An antibody Fv against a spirochete NUDIX hydrolase

The target was a NUDIX hydrolase from Spirochaetota, possibly one domain of a larger protein. Its site combined strands and loops, with several basic side chains among polar and hydrophobic ones. All structures and outcomes described here came from a structural model and remain predictions, untested by experiment.

Target sequence: MASKKSLSAITKNVKQIMKHLPYHGAGILIWRKNIHGKTEVLLGLRKYNPQRGKWSIPGGGWDEKKDGVEAGTTPNYRATAIRETQEEIRLSIDNVDDLTHLWQIHIPAYYFRVFAYNMTKKKDIVCHAEFSQLRWFPVDSLPDNVACFVRSQVSSLMKSID

Starting Fv: VH: EVHLVESGGGLVQPGRSLRLSCAASGFTFSDLEMHWVRQAPGKGLEWVSDILAGGSDSGYADSVKGRFTVSRDNAKNSLYLQMNSLRGEDTAIYYCAKLYRDDDGVTYGGMDVWGQGTTVTVSS VL: DIQMTQSPILLSASVGDRVTITCRASQSINNSLNWYQQRTNGSPRLLIYAASNLHSGVPSRFSGSGSGTDFTLTINSLQPDDEADYYCQQDYNALILTFGAGTRLEIK

Structure prediction before any mutation:
Amino acid sequence: MASKKSLSAITKNVKQIMKHLPYHGAGILIWRKNIHGKTEVLLGLRKYNPQRGKWSIPGGGWDEKKDGVEAGTTPNYRATAIRETQEEIRLSIDNVDDLTHLWQIHIPAYYFRVFAYNMTKKKDIVCHAEFSQLRWFPVDSLPDNVACFVRSQVSSLMKSID
Amino acid sequence: EVHLVESGGGLVQPGRSLRLSCAASGFTFSDLEMHWVRQAPGKGLEWVSDILAGGSDSGYADSVKGRFTVSRDNAKNSLYLQMNSLRGEDTAIYYCAKLYRDDDGVTYGGMDVWGQGTTVTVSS
Amino acid sequence: DIQMTQSPILLSASVGDRVTITCRASQSINNSLNWYQQRTNGSPRLLIYAASNLHSGVPSRFSGSGSGTDFTLTINSLQPDDEADYYCQQDYNALILTFGAGTRLEIK
């Protein structure tokens, strides 16, 4: 028979979990045409969890104070994507209209959006924070160890520009 | 004009500690992952440790895990290796090295600049 | 850990020769392989990165090839100052980097 103490502990754990839901996040799939006219995407190799050892796009969680909301209570996913990209690879995107909505997963308690950014001009980029390497990959030669959904996001990109 | 200079090597007894330093210049130290690699006398190269640019994440070879601690001070452009519980097999030249970053900012996993090394001898 | 096996261990050749050094990984590492030169009493010097790309300042007589598990460093027209130890190193597993045991190149 569960005690009042036991029930209170269970209730507190549920409250703790619900404090962190729903999750909202955003990222940017950065792409270019190389000097041979082939499409390449920029991926970074993460060295810590949750994507440890995998090539992924810049991105992360929404921060209400830093990123704000769009009309009403909708998280400003574009602001999140821009901020995380600046933090992780030092790329500044000054015009939000340069981002095109590309891909999303919206399921209960988990909302993630990916925008495309065409890097048409040389810009300074560097590994920072979570990335140890940062490389351009031809879309037909992605590394084996890409993060979940990277191939799906690249497929969406190719449909949108071809 | 990229330079890495190691210091702090010396002769120490087993079980003692030593702290190595690596002074960096000629590049933006705070933007690059740094590595320690060692070479025992007459032997090949052995990776020891790394630390990401932000200083919050680091890795270690199994042979040194729990005994060595890598750290960095980005304000001083300095990398450190705290070596505790030293053993005879830790006797080596210790190099610091940085990853290669090309003119476009693309970063690879090869190490393009190495210091001259500092020698650690662990002996009774 | 990914084991890197170099061959030969020792190579003796003459100025002007074409020499090859091979490196085999215990699993596929795609093109995540680097080659280093280390002269006597010197620090390692990056020659080739990402299997086949020549690092800045490295003479064009050096070249790298291969992908997956089998990689080759080639020196065309050997010069006297190419006498050194040569190491391959994988960065596919960026959590634990590993080097080959080395190849010593001696000039006759």

Residues are numbered sequentially along each chain. H: and L: mark the antibody's heavy and light chains, and residues without a prefix belong to the target. Each variant was built on, and compared with, the best design so far, called the parent sequence.

The first variant, L:Ala94→Asn in CDR-L3, ranked far lower than the parent sequence. The alanine had made a backbone hydrogen bond to Lys47, whereas the variant could not be placed reliably on the target. Asparagine keeps the same backbone groups, so that bond offered no clear explanation.

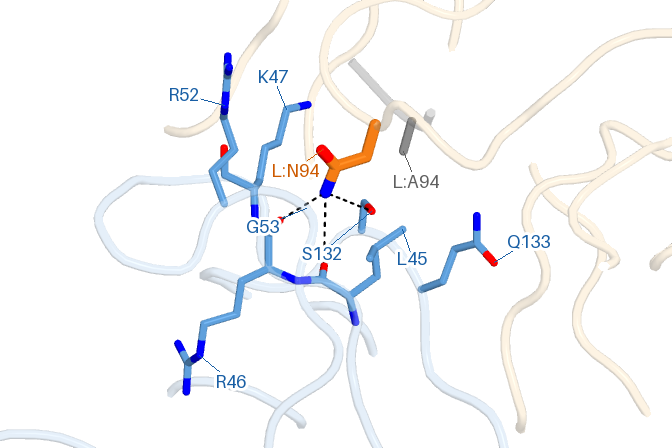
L:Ala94→Asn near Lys47, Ser132 and Gln133, with the old side chain gray, the new one orange and target residues blue. Each close-up shows one of several predicted models, with close polar atoms joined by dashes; the text follows the consensus of the predictions, so the two can differ.

H:Asp104→Leu, in CDR-H3, was predicted to impair binding severely. The aspartate had formed a salt bridge with Lys122, and without it the model found no dependable binding mode. Leucine is similar in size but uncharged, which suggested that the charge pairing mattered.

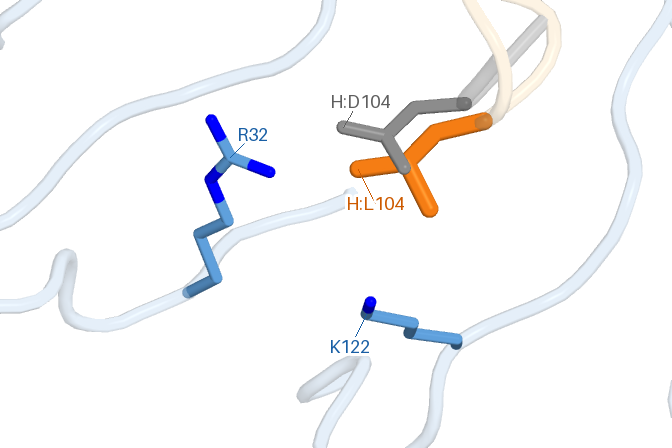
H:Asp104→Leu with Arg32 and Lys122.

The calculation strongly disfavored L:Tyr92→Glu in CDR-L3. The tyrosine had rested against Asn145; with glutamate, the arrangement of the complex became uncertain. The edit removed a broad aromatic surface and may also have brought a negative charge too near Asp144.

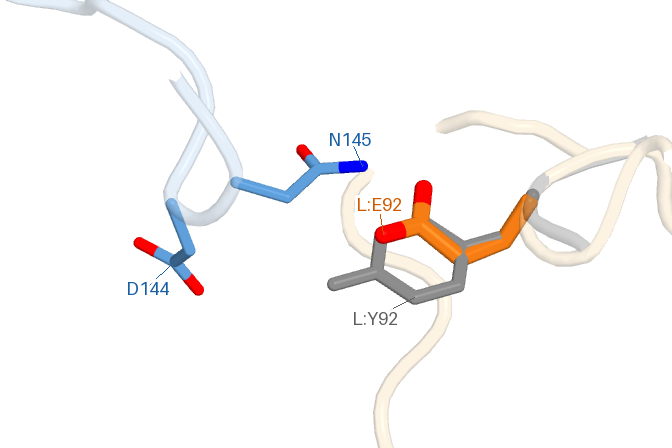
L:Tyr92→Glu beside Asp144 and Asn145.

Together, H:Gly54→Ser in CDR-H2 and H:Val106→Ile in CDR-H3 ranked higher, and both entered the parent sequence. The glycine had made no consistent contact, and the serine only grazed Ala129. The valine had packed against Arg135, while isoleucine, one carbon larger, also reached Trp136. Extra nonpolar contact was a plausible source of the gain, but neither edit was tested alone.

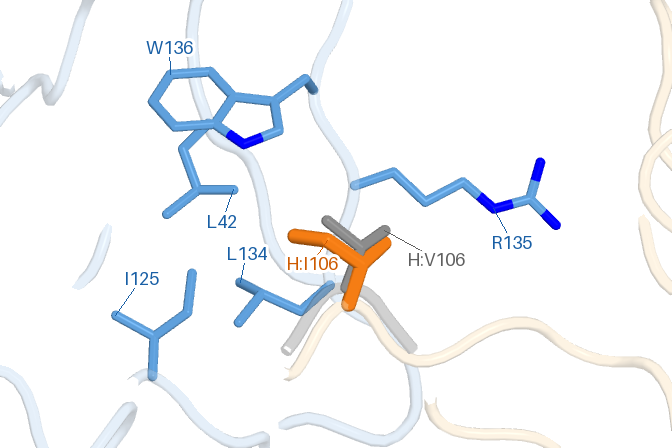
H:Val106→Ile with Leu134, Arg135 and Trp136.

L:Asn31→Asp, in CDR-L1, was expected to enhance affinity and was carried forward. The asparagine's hydrogen bond to Arg135 became a salt bridge. Because the two side chains have nearly the same shape, the benefit probably came from adding a complementary charge where the geometry already fitted.

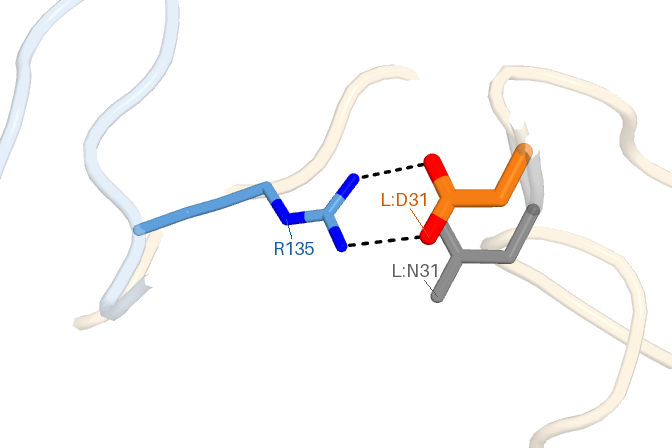
L:Asn31→Asp with Arg135.

A variant combining H:Arg101→Ile and H:Ile106→Asp, both in CDR-H3, ranked far lower. H:Arg101 had lain against Val126, and H:Ile106 against Arg135 and Trp136, but the variant had no trustworthy placement. Aspartate may have been a poor substitute for nonpolar packing even beside an arginine, although the two edits could not be separated.

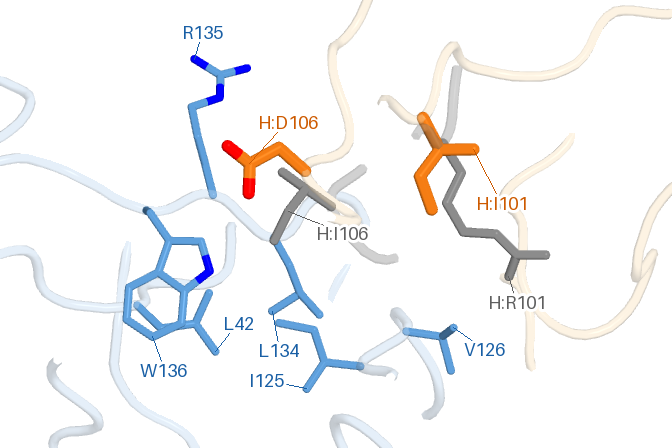
H:Arg101→Ile and H:Ile106→Asp with Val126, Arg135 and Trp136.

H:Arg101→Pro with H:Thr107→Gln, also in CDR-H3, was expected to hurt greatly. Besides the arginine's contact with Val126, this pair put at risk the threonine's packing against Cys127 and Gln133 and its main-chain hydrogen bond with Leu134. No well-defined complex emerged. Proline may have distorted the loop, or the longer glutamine may have fitted poorly against the strand.

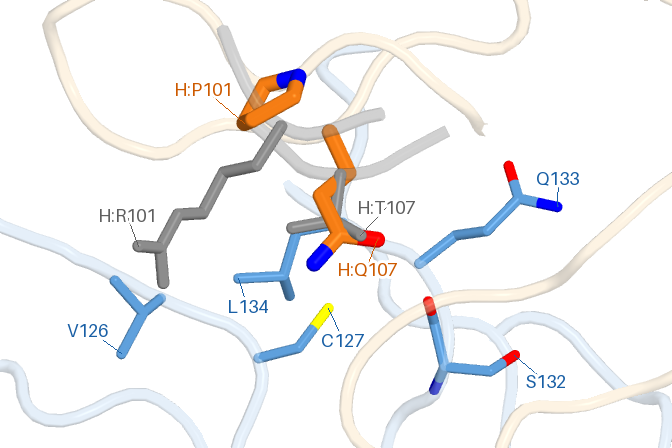
H:Arg101→Pro and H:Thr107→Gln with Val126, Cys127, Gln133 and Leu134.

A large loss of affinity was predicted for H:Tyr108→Glu in CDR-H3. The tyrosine had packed against Arg135, and the variant's position on the target was unresolved. Glutamate could in principle pair with arginine, but it apparently could not replace the flat surface of the ring.

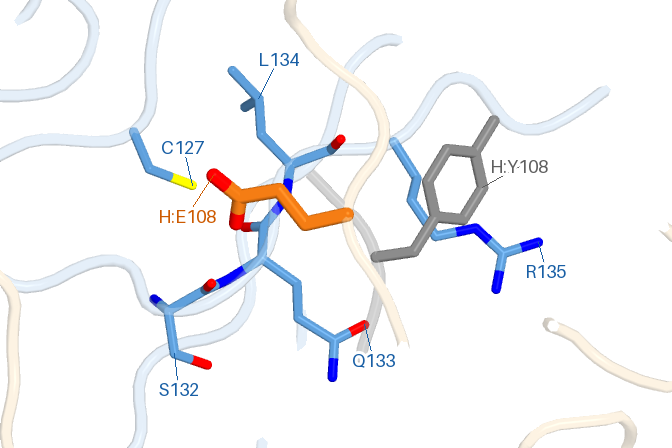
H:Tyr108→Glu, laid onto the parent sequence's pose, with Gln133, Leu134 and Arg135.

The pairing of H:Thr107→Tyr and L:Ala94→Asp was heavily disfavored by the calculation. The original residues had made backbone hydrogen bonds to Leu134 and Lys47, respectively, and the variant could not be docked with any certainty. A bulky ring may have crowded the threonine's site by Cys127 and Gln133, but either edit could have been responsible.

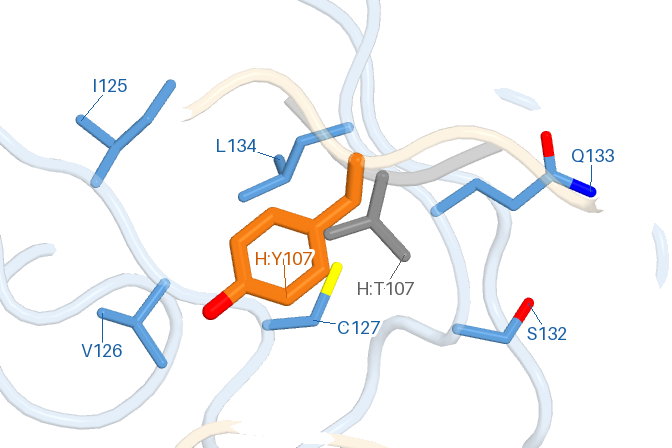
H:Thr107→Tyr with Cys127, Gln133 and Leu134.

L:Ile96→Gln, in CDR-L3, left the ranking essentially unchanged and was not kept. Neither side chain touched the target consistently, which probably explained why a polar replacement mattered so little.

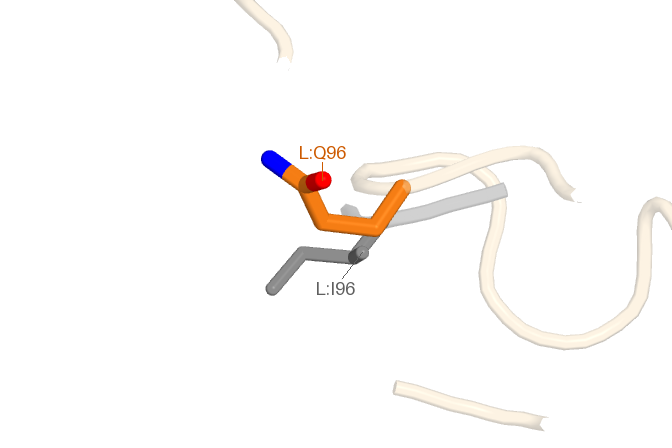
L:Ile96→Gln, with no target residue close enough to be drawn.

On its own, H:Thr107→Ile was predicted to impair binding sharply. Isoleucine kept both the packing against Cys127 and Gln133 and the main-chain bond with Leu134, so the contacts did not account for the result. Threonine's smaller size or its hydroxyl may have mattered, a reading consistent with the glutamine and tyrosine variants.

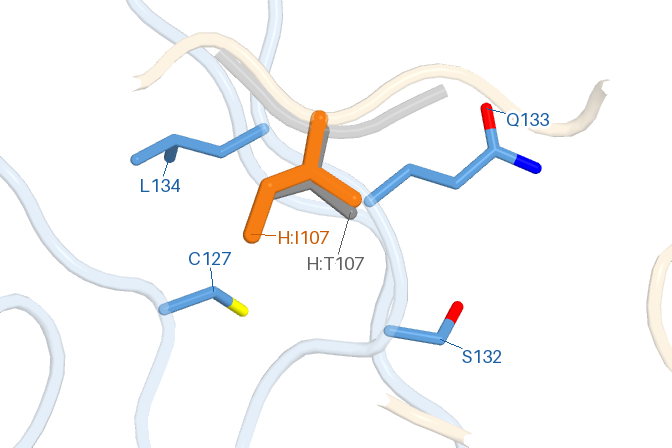
H:Thr107→Ile with Cys127, Gln133 and Leu134.

L:Ala94→Asn, tried again on the updated parent sequence, ranked higher and was retained. In place of the alanine's backbone bond to Lys47, the asparagine packed against Ser132 and hydrogen-bonded to it. Further hydrogen bonds appeared from L:Asn30 to the backbone of Asp144, from L:Asp91 to Gln133 and from L:Tyr92 to Asp144, while H:Asp31 lost a salt bridge with Arg90. The same edit had ranked far lower before H:Ser54, H:Ile106 and L:Asp31 were present. Those residues may have steadied the complex enough for the amide to find a partner.

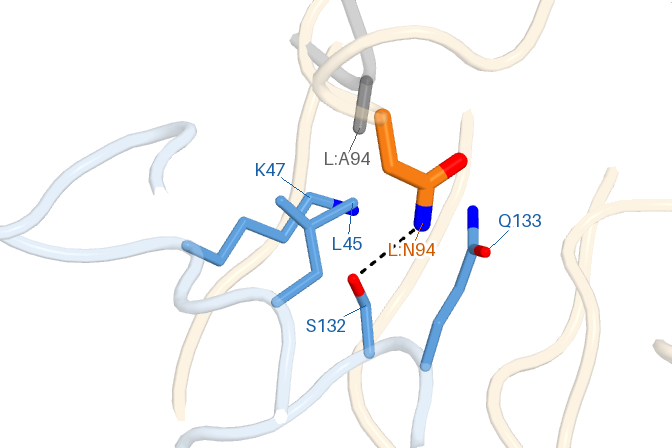
L:Ala94→Asn with Lys47, Ser132 and Gln133.

H:Glu33→Met, in CDR-H1, was expected to reduce affinity. The glutamate's salt bridge with Lys47 gave way to packing against Lys47 and Ser132. H:Ser54 and H:Arg101 gained hydrogen bonds to the backbones of His128 and Ile125, respectively, but these apparently did not make up for the lost charge pair.

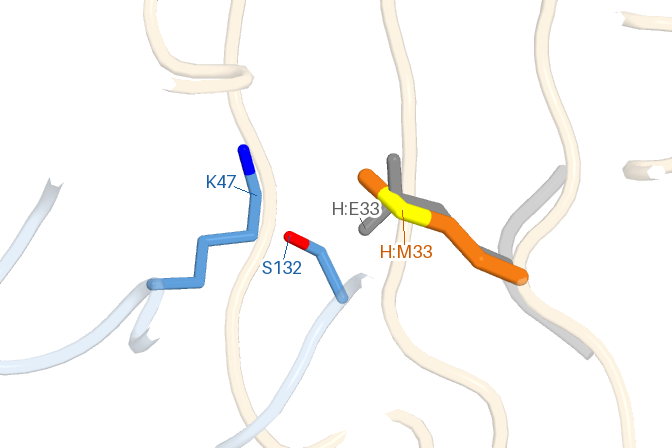
H:Glu33→Met with Lys47 and Ser132.

With L:Asn30→Arg in CDR-L1, the design ranked far lower. The asparagine had packed against Pro143 and hydrogen-bonded to Asp144 and Asn145. Arginine still touched Pro143 and reached Phe137 and Ser141, but it placed a positive charge near Arg135. L:Tyr92 also lost its contacts with Asp144 and its backbone bond to Asn145, although H:Asp31 regained its salt bridge with Arg90. Repulsion and a disrupted hydrogen-bond network were the likely costs.

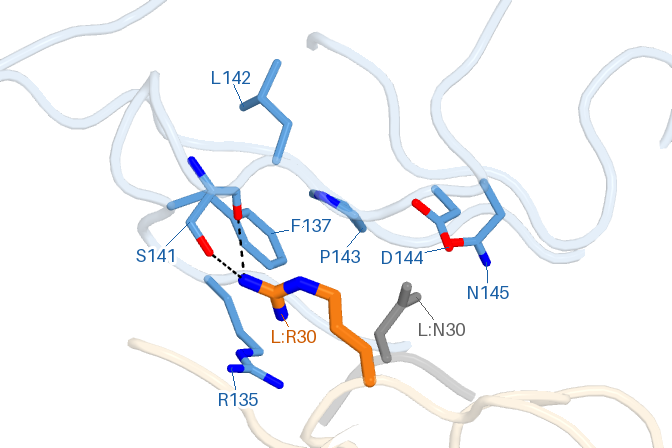
L:Asn30→Arg with Arg135, Phe137, Ser141, Pro143, Asp144 and Asn145.

The best design overall carried H:Gly54→Ser, H:Val106→Ile, L:Asn31→Asp and L:Ala94→Asn. It ranked far higher than the starting Fv, and its interface was modelled with confidence.

Final Fv: VH: EVHLVESGGGLVQPGRSLRLSCAASGFTFSDLEMHWVRQAPGKGLEWVSDILASGSDSGYADSVKGRFTVSRDNAKNSLYLQMNSLRGEDTAIYYCAKLYRDDDGITYGGMDVWGQGTTVTVSS VL: DIQMTQSPILLSASVGDRVTITCRASQSINDSLNWYQQRTNGSPRLLIYAASNLHSGVPSRFSGSGSGTDFTLTINSLQPDDEADYYCQQDYNNLILTFGAGTRLEIK

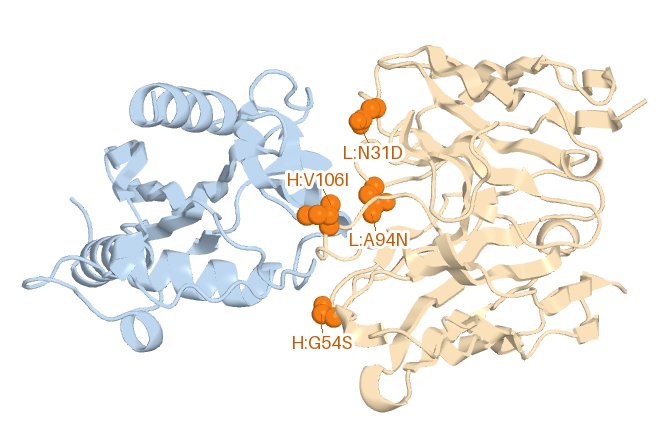
The final complex, with the target pale blue, the Fv pale orange and side chains that differ from the start as orange spheres.

The predictions favored acidic partners for the target's basic residues: H:Glu33 and H:Asp50 for Lys47, H:Asp104 for Lys122 and L:Asp31 for Arg135. Arg135 also called for packing, supplied by aromatic H:Tyr108 and by aliphatic H:Ile106, which extended to Trp136. Beside the Gln133–Leu134 strand, small, polar H:Thr107 was preferred. On the light chain, L:Asn30 and L:Tyr92 suited the Pro143–Asn145 loop, and L:Asn94 suited Ser132, though only alongside the other retained edits.

The calculation disfavored replacing salt bridges with hydrophobic contacts, exchanging the two tyrosines for glutamate, enlarging H:Thr107 and bringing a positive charge near Arg135. The edits it favored were modest changes in size or charge that extended an interface already in place.